# Editing an antibody Fv against a Pam3 gp18 domain protein

The target is a cyanophage baseplate Pam3 plug gp18 domain-containing protein from Acetobacteraceae.

Target sequence: MSLYTIPLSATAPQTVTATLSGQSCTIDLDWRPQYGLFMSVTLNGNTLCSGRLCLNDTPIIRRVGTALPGDLYFHDTQGNADPELSGLGTRWELIFNTEIS

Starting Fv, numbered sequentially along each chain: VH: EVQLQESGPSLVKPSQTLSLTCSVTGDSITFEFWSWIRKFPGNKLEYMGYISYKGSTSYHPSLKSRISITRDTSKNQHYLQLSSVTTEDTATYYCANDPLDYWGEGTLVTVSA VL: DIVLTQSPATLSVTPGDSVSLSCRASQSVENNLHWYQQKSHESPRLLIKYINIRESGIPSRFSGSGSGTDFTLSINSVETEDFGMYFCQQSNGNLATFGGGTKLEIK

The two are predicted to dock like this:
Amino acid sequence: MSLYTIPLSATAPQTVTATLSGQSCTIDLDWRPQYGLFMSVTLNGNTLCSGRLCLNDTPIIRRVGTALPGDLYFHDTQGNADPELSGLGTRWELIFNTEIS
Amino acid sequence: EVQLQESGPSLVKPSQTLSLTCSVTGDSITFEFWSWIRKFPGNKLEYMGYISYKGSTSYHPSLKSRISITRDTSKNQHYLQLSSVTTEDTATYYCANDPLDYWGEGTLVTVSA
Amino acid sequence: DIVLTQSPATLSVTPGDSVSLSCRASQSVENNLHWYQQKSHESPRLLIKYINIRESGIPSRFSGSGSGTDFTLSINSVETEDFGMYFCQQSNGNLATFGGGTKLEIK
Repeated sequence: MSLYTIPLSATAPQTVTATLSGQSCTIDLDWRPQYGLFMSVTLNGNTLCSGRLCLNDTPIIRRVGTALPGDLYFHDTQGNADPELSGLGTRWELIFNTEIS
Repeated sequence: EVQLQESGPSLVKPSQTLSLTCSVTGDSITFEFWSWIRKFPGNKLEYMGYISYKGSTSYHPSLKSRISITRDTSKNQHYLQLSSVTTEDTATYYCANDPLDYWGEGTLVTVSA
Repeated sequence: DIVLTQSPATLSVTPGDSVSLSCRASQSVENNLHWYQQKSHESPRLLIKYINIRESGIPSRFSGSGSGTDFTLSINSVETEDFGMYFCQQSNGNLATFGGGTKLEIK
């Protein structure tokens, strides 16, 4: 299976710990009024990305050669809009895809 | 890793237009908000404005008559133009992402006759 | 726009001292208050985001507290590498604004 959905609450700031490809990932979600949703990702205590804007169907980490085989993105299940706070975890699903990187 | 580098002239005459380039490597500028900040002599920081992932802009009210932030996505660069400069525009100019956790090295621009 | 007032303007301390830097906002910024360090000839470095969350790689001697309009950056046992400028920054308004800074210098 190449796609995994990461459960979220409709709130920010929010920290989610997930095991992705057998590795511990910490995902921090922060909401900036008027800008949108931002993500930081830590893999086994090492920062993969910080302060990345979350856009619909757009890979977030976007780095080659990391120890995480894949990337994260949000998917709008009801259209093609970028994530909004009230719909996190429902309308906008956070996806880990092992085939992108 | 995302890296930002400012470039442009270090000396500009009063009444001219200050033009700076921010070159971004390690990411596409179409994914983020990108901003310009300046530090005056005396260590005061001023957030000048941003260009969004879609190319829309927002500027500090005191600057909006003189400032333009633009981009060239094919070069992965964004640009600052500040017209009608005076000696009060002498500062170190930085480009950064928003939320301001990646900063360029900064470039000192002196406005002097 | 939201005015951030930092105090004191200068702190002169001996390495090993513990200090607190104040930032006061002209209106509530909720939790959208961040702290930066800038040493001579360097770019600003993010230390603390959202009042009290340390950025990766920032030593545990740095901590933040406060709420709404009154915020504090604490440095427990100052080290020689900590001398420089400290700025608060808000992201609650339409555009970011910075405080006037506190200079931390050796006594």

Every structure and binding outcome here was computed, and none was measured.

## Step 1: light-chain Asn32Asp + Tyr50Ser

Light-chain Asn32 grazed target Trp31 and Pro33, and Tyr50 packed against target Asp30. Predicted affinity fell. Ser50 made no steady contact, Asp32 sat near the like-charged target Asp30, and some heavy-chain contacts disappeared. Lost packing and repulsion may both have contributed.

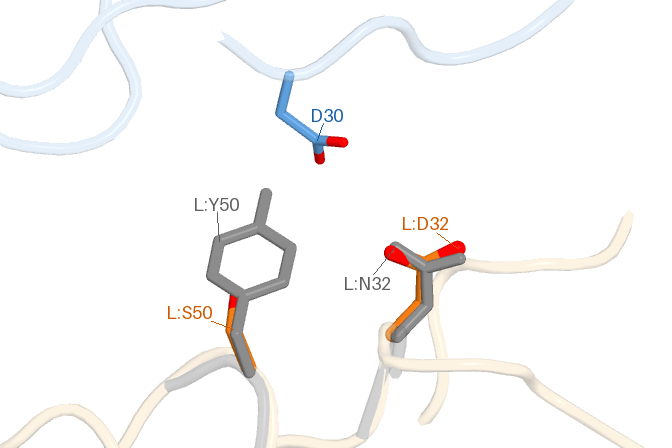
Light-chain Tyr50Ser and Asn32Asp near target Asp30, with the old binder overlaid on the new pose, old side chains gray, new ones orange and target residues blue. Each close-up shows one of several predicted models, with close polar atoms joined by dashes; a bond that most other predictions lack is treated as absent in the text.

## Step 2: heavy-chain Asp27Tyr + Tyr50Ile

Heavy-chain Asp27 formed a salt bridge with target Arg62, and Tyr50 rested on target Tyr35. The pair was predicted to be severely damaging. The model could not place the variant reliably, perhaps because a charge pair and an aromatic contact went together.

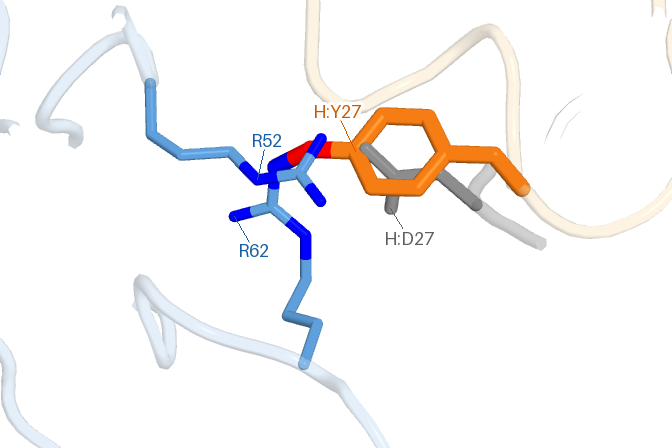
Heavy-chain Asp27Tyr with target Arg52 and Arg62.

## Step 3: heavy-chain Asp27Glu + light-chain Asn32Asp + Ser56Gly + Asn92Asp

Heavy-chain Asp27 paired with target Arg62, while light-chain Asn32, Ser56 and Asn92 brushed target Trp31/Pro33, Thr47 and Pro33, respectively. Predicted affinity fell sharply, and the pose was uncertain. Glu27 preserved the charge, so suspicion falls partly on the added aspartates, especially Asp32, previously modelled near target Asp30.

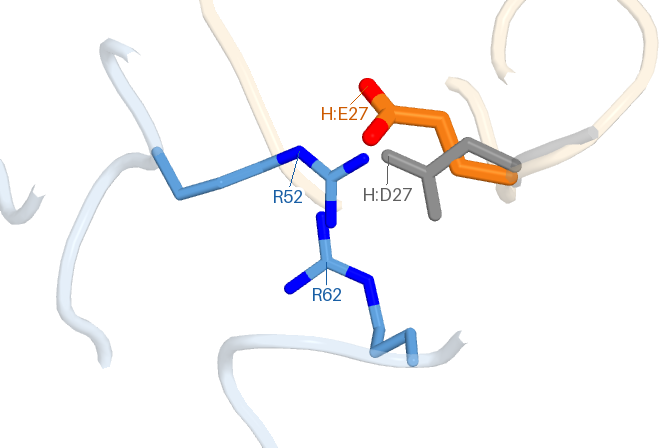
Heavy-chain Asp27Glu, overlaid on the earlier pose, with target Arg52 and Arg62.

## Step 4: heavy-chain Phe31Lys + Tyr53Trp + Tyr102Glu + light-chain Tyr50Phe

Heavy-chain Phe31 lay against target Thr58 and Arg62, and Tyr102 against target Ser50. Heavy-chain Tyr53 covered target Leu53 and Leu55 and hydrogen-bonded to Asp82; light-chain Tyr50 met target Asp30. By the model, this variant was far less likely to bind. No dependable pose emerged, though lysine beside an arginine is one plausible liability.

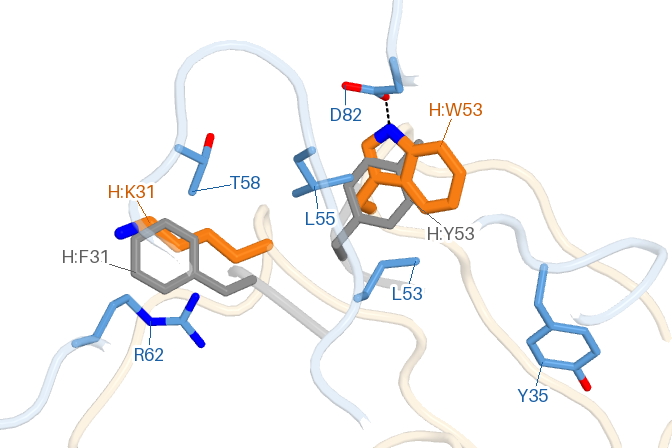
Heavy-chain Tyr53Trp and Phe31Lys with target Tyr35, Leu53, Leu55, Thr58, Arg62 and Asp82.

## Step 5: heavy-chain Glu32Thr + Tyr53Glu + Asn97Ile + light-chain Ser56Ala

Heavy-chain Glu32 formed salt bridges with target Arg52 and Arg62 and a hydrogen bond with the Leu53 backbone. Heavy-chain Tyr53 covered the target leucines, while heavy-chain Asn97 and light-chain Ser56 skimmed target Gly51 and Thr47.

The set was predicted to be tolerated, with no gain, so the working design stayed. Thr32 hydrogen-bonded to the target Gly51 backbone, Glu53 still touched both leucines, and Ile97 and Ala56 made no steady contact. A new backbone bond from heavy-chain Phe31 to target Leu53 may have helped offset the lost salt bridges.

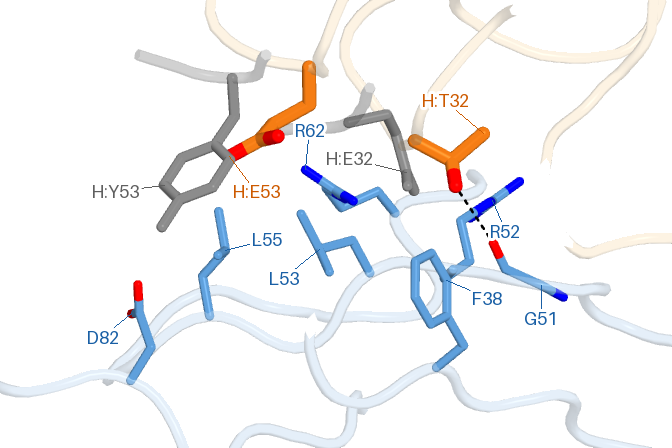
Heavy-chain Glu32Thr and Tyr53Glu with target Phe38, Gly51, Arg52, Leu53, Leu55, Arg62 and Asp82.

## Step 6: heavy-chain Tyr50Glu + Pro99Trp

Heavy-chain Tyr50 packed against target Tyr35, and Pro99 against target Phe38 and Gly51. Predicted affinity was essentially unchanged, and neither edit was kept. Glu50 retained the packing and hydrogen-bonded to target Tyr35, while Trp99 also reached target Asp30 and Arg32. The added contacts may merely have compensated for losing the tyrosine ring and rigid proline.

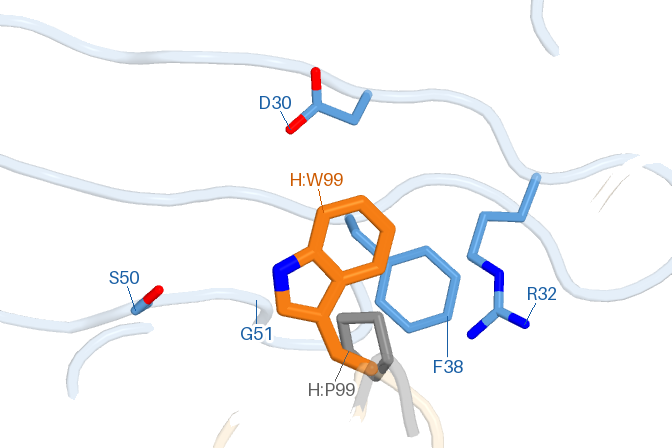
Heavy-chain Pro99Trp with target Asp30, Arg32, Phe38, Ser50 and Gly51.

## Step 7: heavy-chain Tyr50Met + light-chain Asn32Val + Ser91Met + Asn94Ala

Heavy-chain Tyr50 touched target Tyr35. Light-chain Asn32 grazed target Trp31 and Pro33, Ser91 met target Arg32, and Asn94 met target Gln34. The model judged binding less likely and gave no trustworthy pose. Nonpolar replacements may suit this largely polar patch poorly.

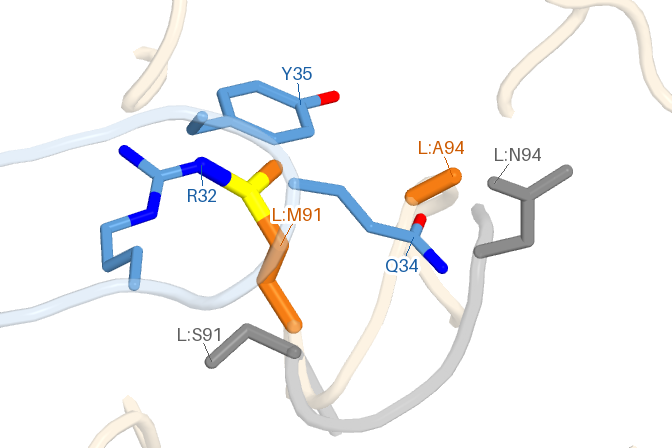
Light-chain Asn94Ala and Ser91Met with target Arg32, Gln34 and Tyr35.

## Step 8: heavy-chain Tyr53Trp + light-chain Ala96Pro

Heavy-chain Tyr53 contacted target Leu53, Leu55 and Asp82; light-chain Ala96 had no steady partner. Predicted affinity rose, and this became the working design. Trp53 lost the hydrogen bond to target Asp82 but still covered the leucines, and Pro96 packed against target Tyr35. Better nonpolar packing at either site could explain the gain. Tryptophan here was evidently not enough by itself to explain step 4.

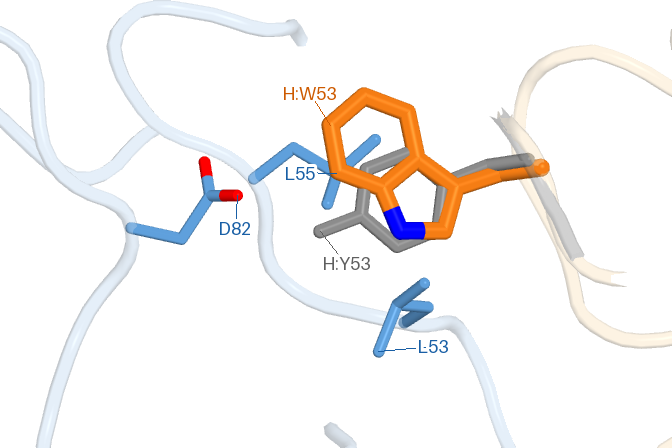
Heavy-chain Tyr53Trp with target Leu53, Leu55 and Asp82.

## Step 9: heavy-chain Pro99Asp + Asp101Phe + light-chain Tyr50Arg + Pro96Ile

Heavy-chain Pro99 touched target Arg32, Phe38 and Gly51, and Asp101 hydrogen-bonded to target Ser50 and Gly51. Light-chain Tyr50 engaged target Pro13, Asp30 and Trp31, and Pro96 touched target Tyr35. Binding became much less likely, by the model. With the pose unresolved and several anchors altered, no single cause stands out.

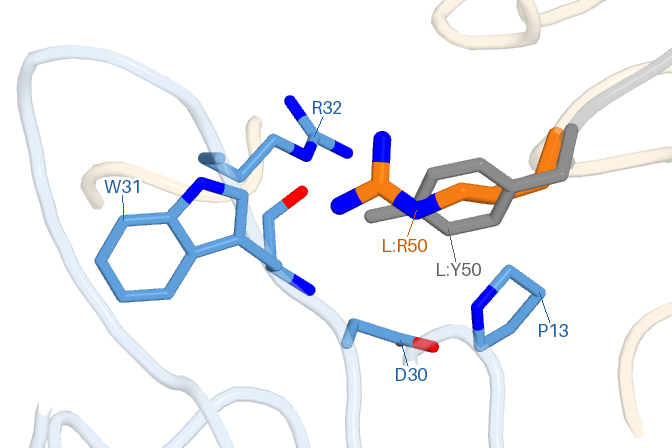
Light-chain Tyr50Arg, overlaid on the earlier pose, with target Pro13, Asp30, Trp31 and Arg32.

## Step 10: heavy-chain Phe31Lys + Trp53Asp

Heavy-chain Phe31 leaned on target Thr58 and Arg62, and Trp53 on target Leu53 and Leu55. Predicted affinity dropped steeply, leaving no reliable pose. As in step 4, Lys31 may have been repelled by the arginine. Aspartate could also be too short to cover the leucines, which glutamate had still reached.

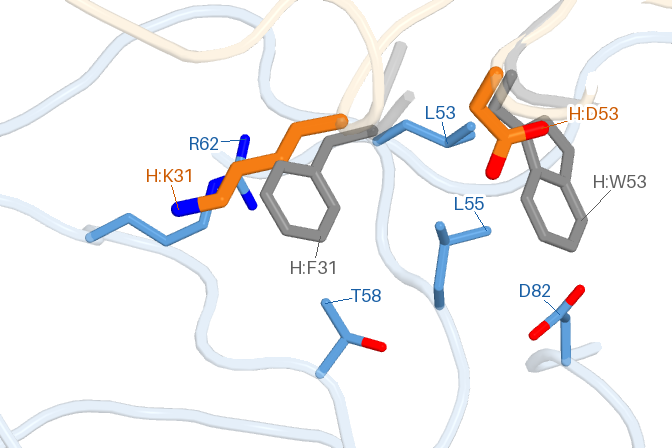
Heavy-chain Trp53Asp and Phe31Lys, overlaid on the earlier pose, with target Leu53, Leu55, Thr58, Arg62 and Asp82.

## Step 11: heavy-chain Tyr50Lys + light-chain Asn92Ser

Heavy-chain Tyr50 packed against target Tyr35, whereas light-chain Asn92 only brushed target Pro33 and Gln34. These edits were predicted to be very damaging. The placement was uncertain, but Lys50 seems the likelier cause, since it replaced the firmer contact.

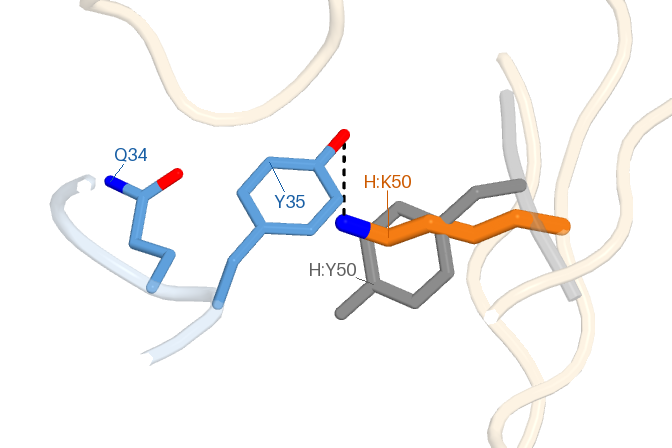
Heavy-chain Tyr50Lys with target Gln34 and Tyr35.

## Step 12: heavy-chain Tyr50Trp + Asp101Leu + light-chain His34Gln + Tyr50Asn

Heavy-chain Tyr50 met target Tyr35, and Asp101 bonded to target Ser50 and Gly51. Light-chain His34 grazed target Arg32, and Tyr50 spanned target Pro13, Asp30 and Trp31. Predicted affinity fell greatly, and the model settled on no clear pose. Leucine cannot make aspartate's hydrogen bonds, and asparagine lacks tyrosine's reach, so either may have mattered.

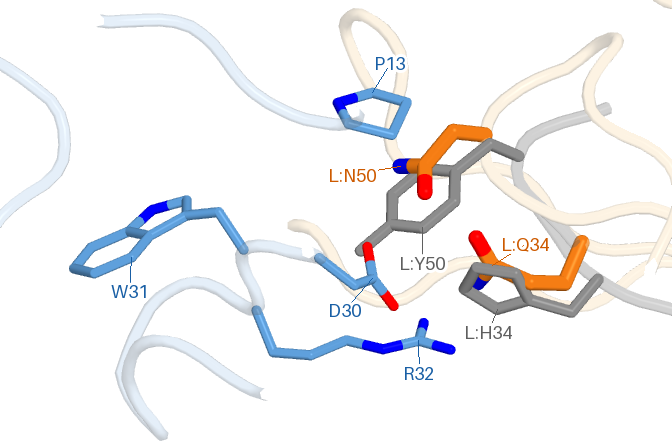
Light-chain Tyr50Asn and His34Gln with target Pro13, Asp30, Trp31 and Arg32.

## Step 13: heavy-chain Asp98Glu + light-chain Ser91Asp

Heavy-chain Asp98 rested on target Tyr35, and light-chain Ser91 on target Arg32. The pair was predicted to be strongly advantageous and entered the working design. The longer Glu98 also reached target Phe38. Asp91 formed a salt bridge with target Arg32, which gained a hydrogen bond from light-chain Tyr50 too. Satisfying this arginine probably helped, although the edits were not tested separately.

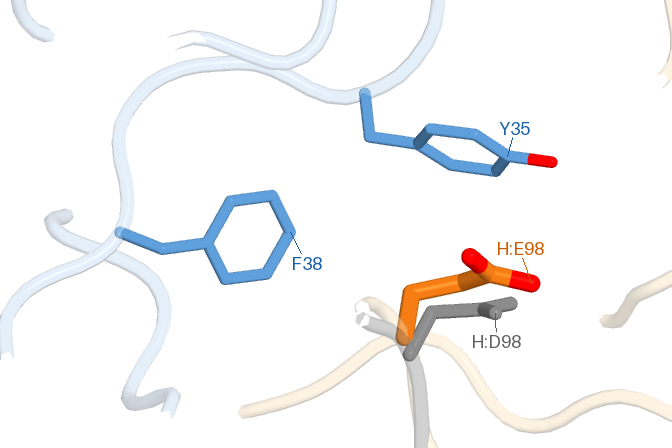
Heavy-chain Asp98Glu with target Tyr35 and Phe38.

## Step 14: heavy-chain Glu32Tyr + light-chain Asn32Tyr

Heavy-chain Glu32 engaged target Arg52, Leu53 and Arg62, and light-chain Asn32 now packed against target Pro33. The variant was less likely to bind, by the model. Light-chain Tyr32 added packing with target Trp31. Heavy-chain Tyr32 hydrogen-bonded to target Arg52 but lost the Arg62 salt bridge and Leu53 backbone bond. Unlike the small threonine of step 5, it may have been too bulky to allow compensating contacts.

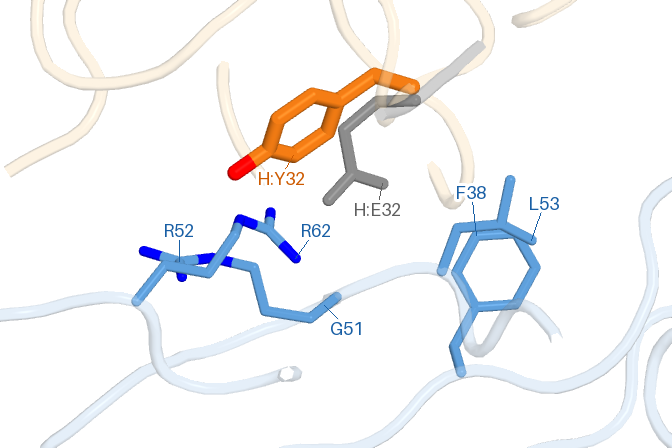
Heavy-chain Glu32Tyr with target Phe38, Gly51, Arg52, Leu53 and Arg62.

## Step 15: heavy-chain Tyr50Asn + light-chain Gly93Asn

Heavy-chain Tyr50 packed against target Gln34 and Tyr35, and light-chain Gly93 skimmed target Pro33 and Gln34. A large fall in predicted affinity followed. Asn50 only grazed target Tyr35, Asn93 only grazed target Gln34, and light-chain Tyr50 lost its bond to target Arg32. Asparagine was probably too short to replace the ring, and losing glycine may have strained the light-chain loop.

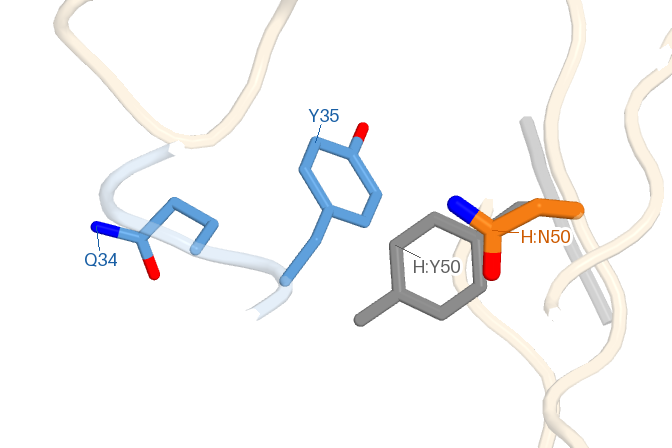
Heavy-chain Tyr50Asn with target Gln34 and Tyr35.

## Step 16: heavy-chain Phe33Leu + light-chain Tyr50Asp

Heavy-chain Phe33 lay against target Tyr35 and Leu53, while light-chain Tyr50 engaged target Pro13, Asp30, Trp31 and Arg32. The model found binding far less likely and could not place the Fv with confidence. Two well-packed rings were gone, and Asp50 may have been repelled by target Asp30.

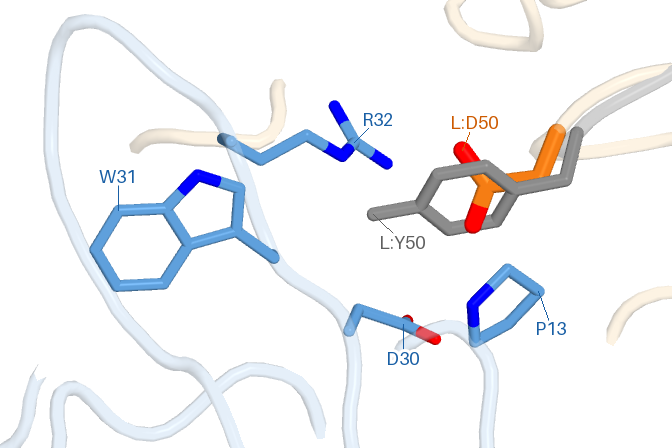
Light-chain Tyr50Asp, overlaid on the earlier pose, with target Pro13, Asp30, Trp31 and Arg32.

## Step 17: heavy-chain Phe31Tyr + Asp101Gln + light-chain Asn32Tyr + Asn92Leu

Heavy-chain Phe31 touched target Thr58 and Arg62, and Asp101 hydrogen-bonded to target Ser50. Light-chain Asn32 packed against target Pro33, which Asn92 merely brushed. Predicted affinity rose, and the working design took all four edits.

Tyr31 kept the same partners, while Gln101 added packing against target Ser50 and a bond to the Gly51 backbone. Light-chain Tyr32 covered target Trp31 and Pro33; Leu92 packed against Pro33 and made a backbone bond to target Gln34. Fuller burial of that proline plausibly helped. The result also points to the heavy-chain edit as step 14's likelier liability.

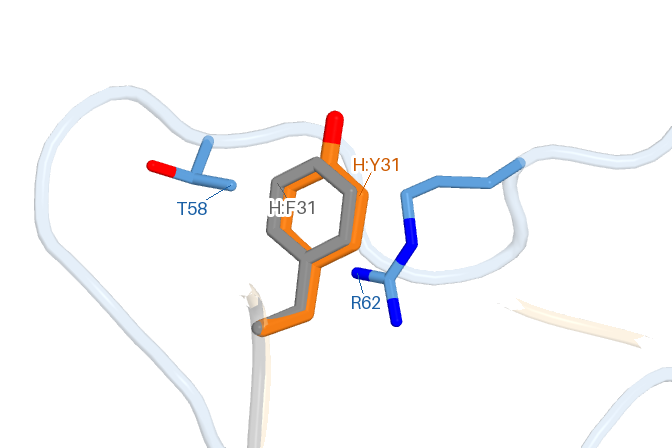
Heavy-chain Phe31Tyr with target Thr58 and Arg62.

## Step 18: heavy-chain Pro99Ile + light-chain Gly93Lys

Heavy-chain Pro99 touched target Arg32, Phe38 and Gly51, and light-chain Gly93 made a backbone hydrogen bond to target Gln34. The edits were predicted to be damaging. Ile99 kept proline's partners, but Lys93 lost the backbone bond. Heavy-chain Glu32 also lost its salt bridge to target Arg62, and light-chain Tyr50 its bond to target Arg32, suggesting a shift across the interface.

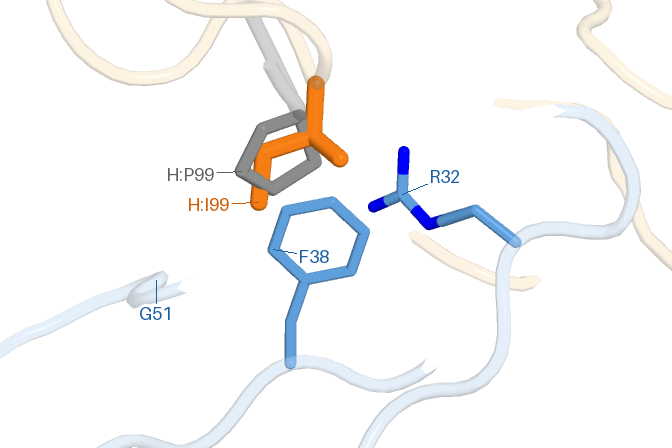
Heavy-chain Pro99Ile with target Arg32, Phe38 and Gly51.

## The final design

The best design came from step 17. It carried heavy-chain Phe31Tyr + Tyr53Trp + Asp98Glu + Asp101Gln and light-chain Asn32Tyr + Ser91Asp + Asn92Leu + Ala96Pro. Its interface was confidently modelled, and its predicted affinity was far above the starting design's.

Final sequence: VH: EVQLQESGPSLVKPSQTLSLTCSVTGDSITYEFWSWIRKFPGNKLEYMGYISWKGSTSYHPSLKSRISITRDTSKNQHYLQLSSVTTEDTATYYCANEPLQYWGEGTLVTVSA VL: DIVLTQSPATLSVTPGDSVSLSCRASQSVENYLHWYQQKSHESPRLLIKYINIRESGIPSRFSGSGSGTDFTLSINSVETEDFGMYFCQQDLGNLPTFGGGTKLEIK

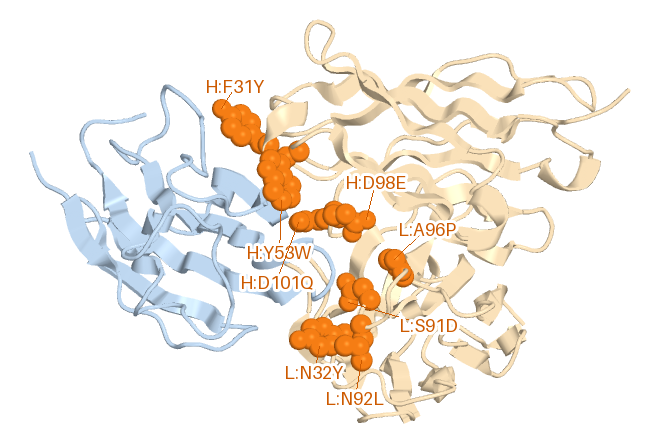
The final complex, with the target pale blue, the binder pale orange and side chains that differ from the start as orange spheres.

## What the target wants from a binder

The predictions favored acids facing the target's arginines: light-chain Asp91 at Arg32, and heavy-chain Asp27 and Glu32 around Arg52 and Arg62. They favored rings and nonpolar surface elsewhere. Heavy-chain Phe33 and Tyr50 and light-chain Pro96 surrounded target Tyr35, heavy-chain Trp53 covered target Leu53 and Leu55, and light-chain Tyr32 and Leu92 covered target Pro33. The heavy chain also suited an aromatic at 31, a long acid at 98, proline at 99 and a hydrogen-bonding side chain at 101.

Every variant that replaced light-chain Tyr50 or Gly93 was predicted to bind less well, as was every replacement of heavy-chain Tyr50 except glutamate paired with Trp99. The predictions also disfavored lysine near target Arg62 and aspartate near target Asp30. Because edits always came in groups, these preferences remain inferences about individual positions.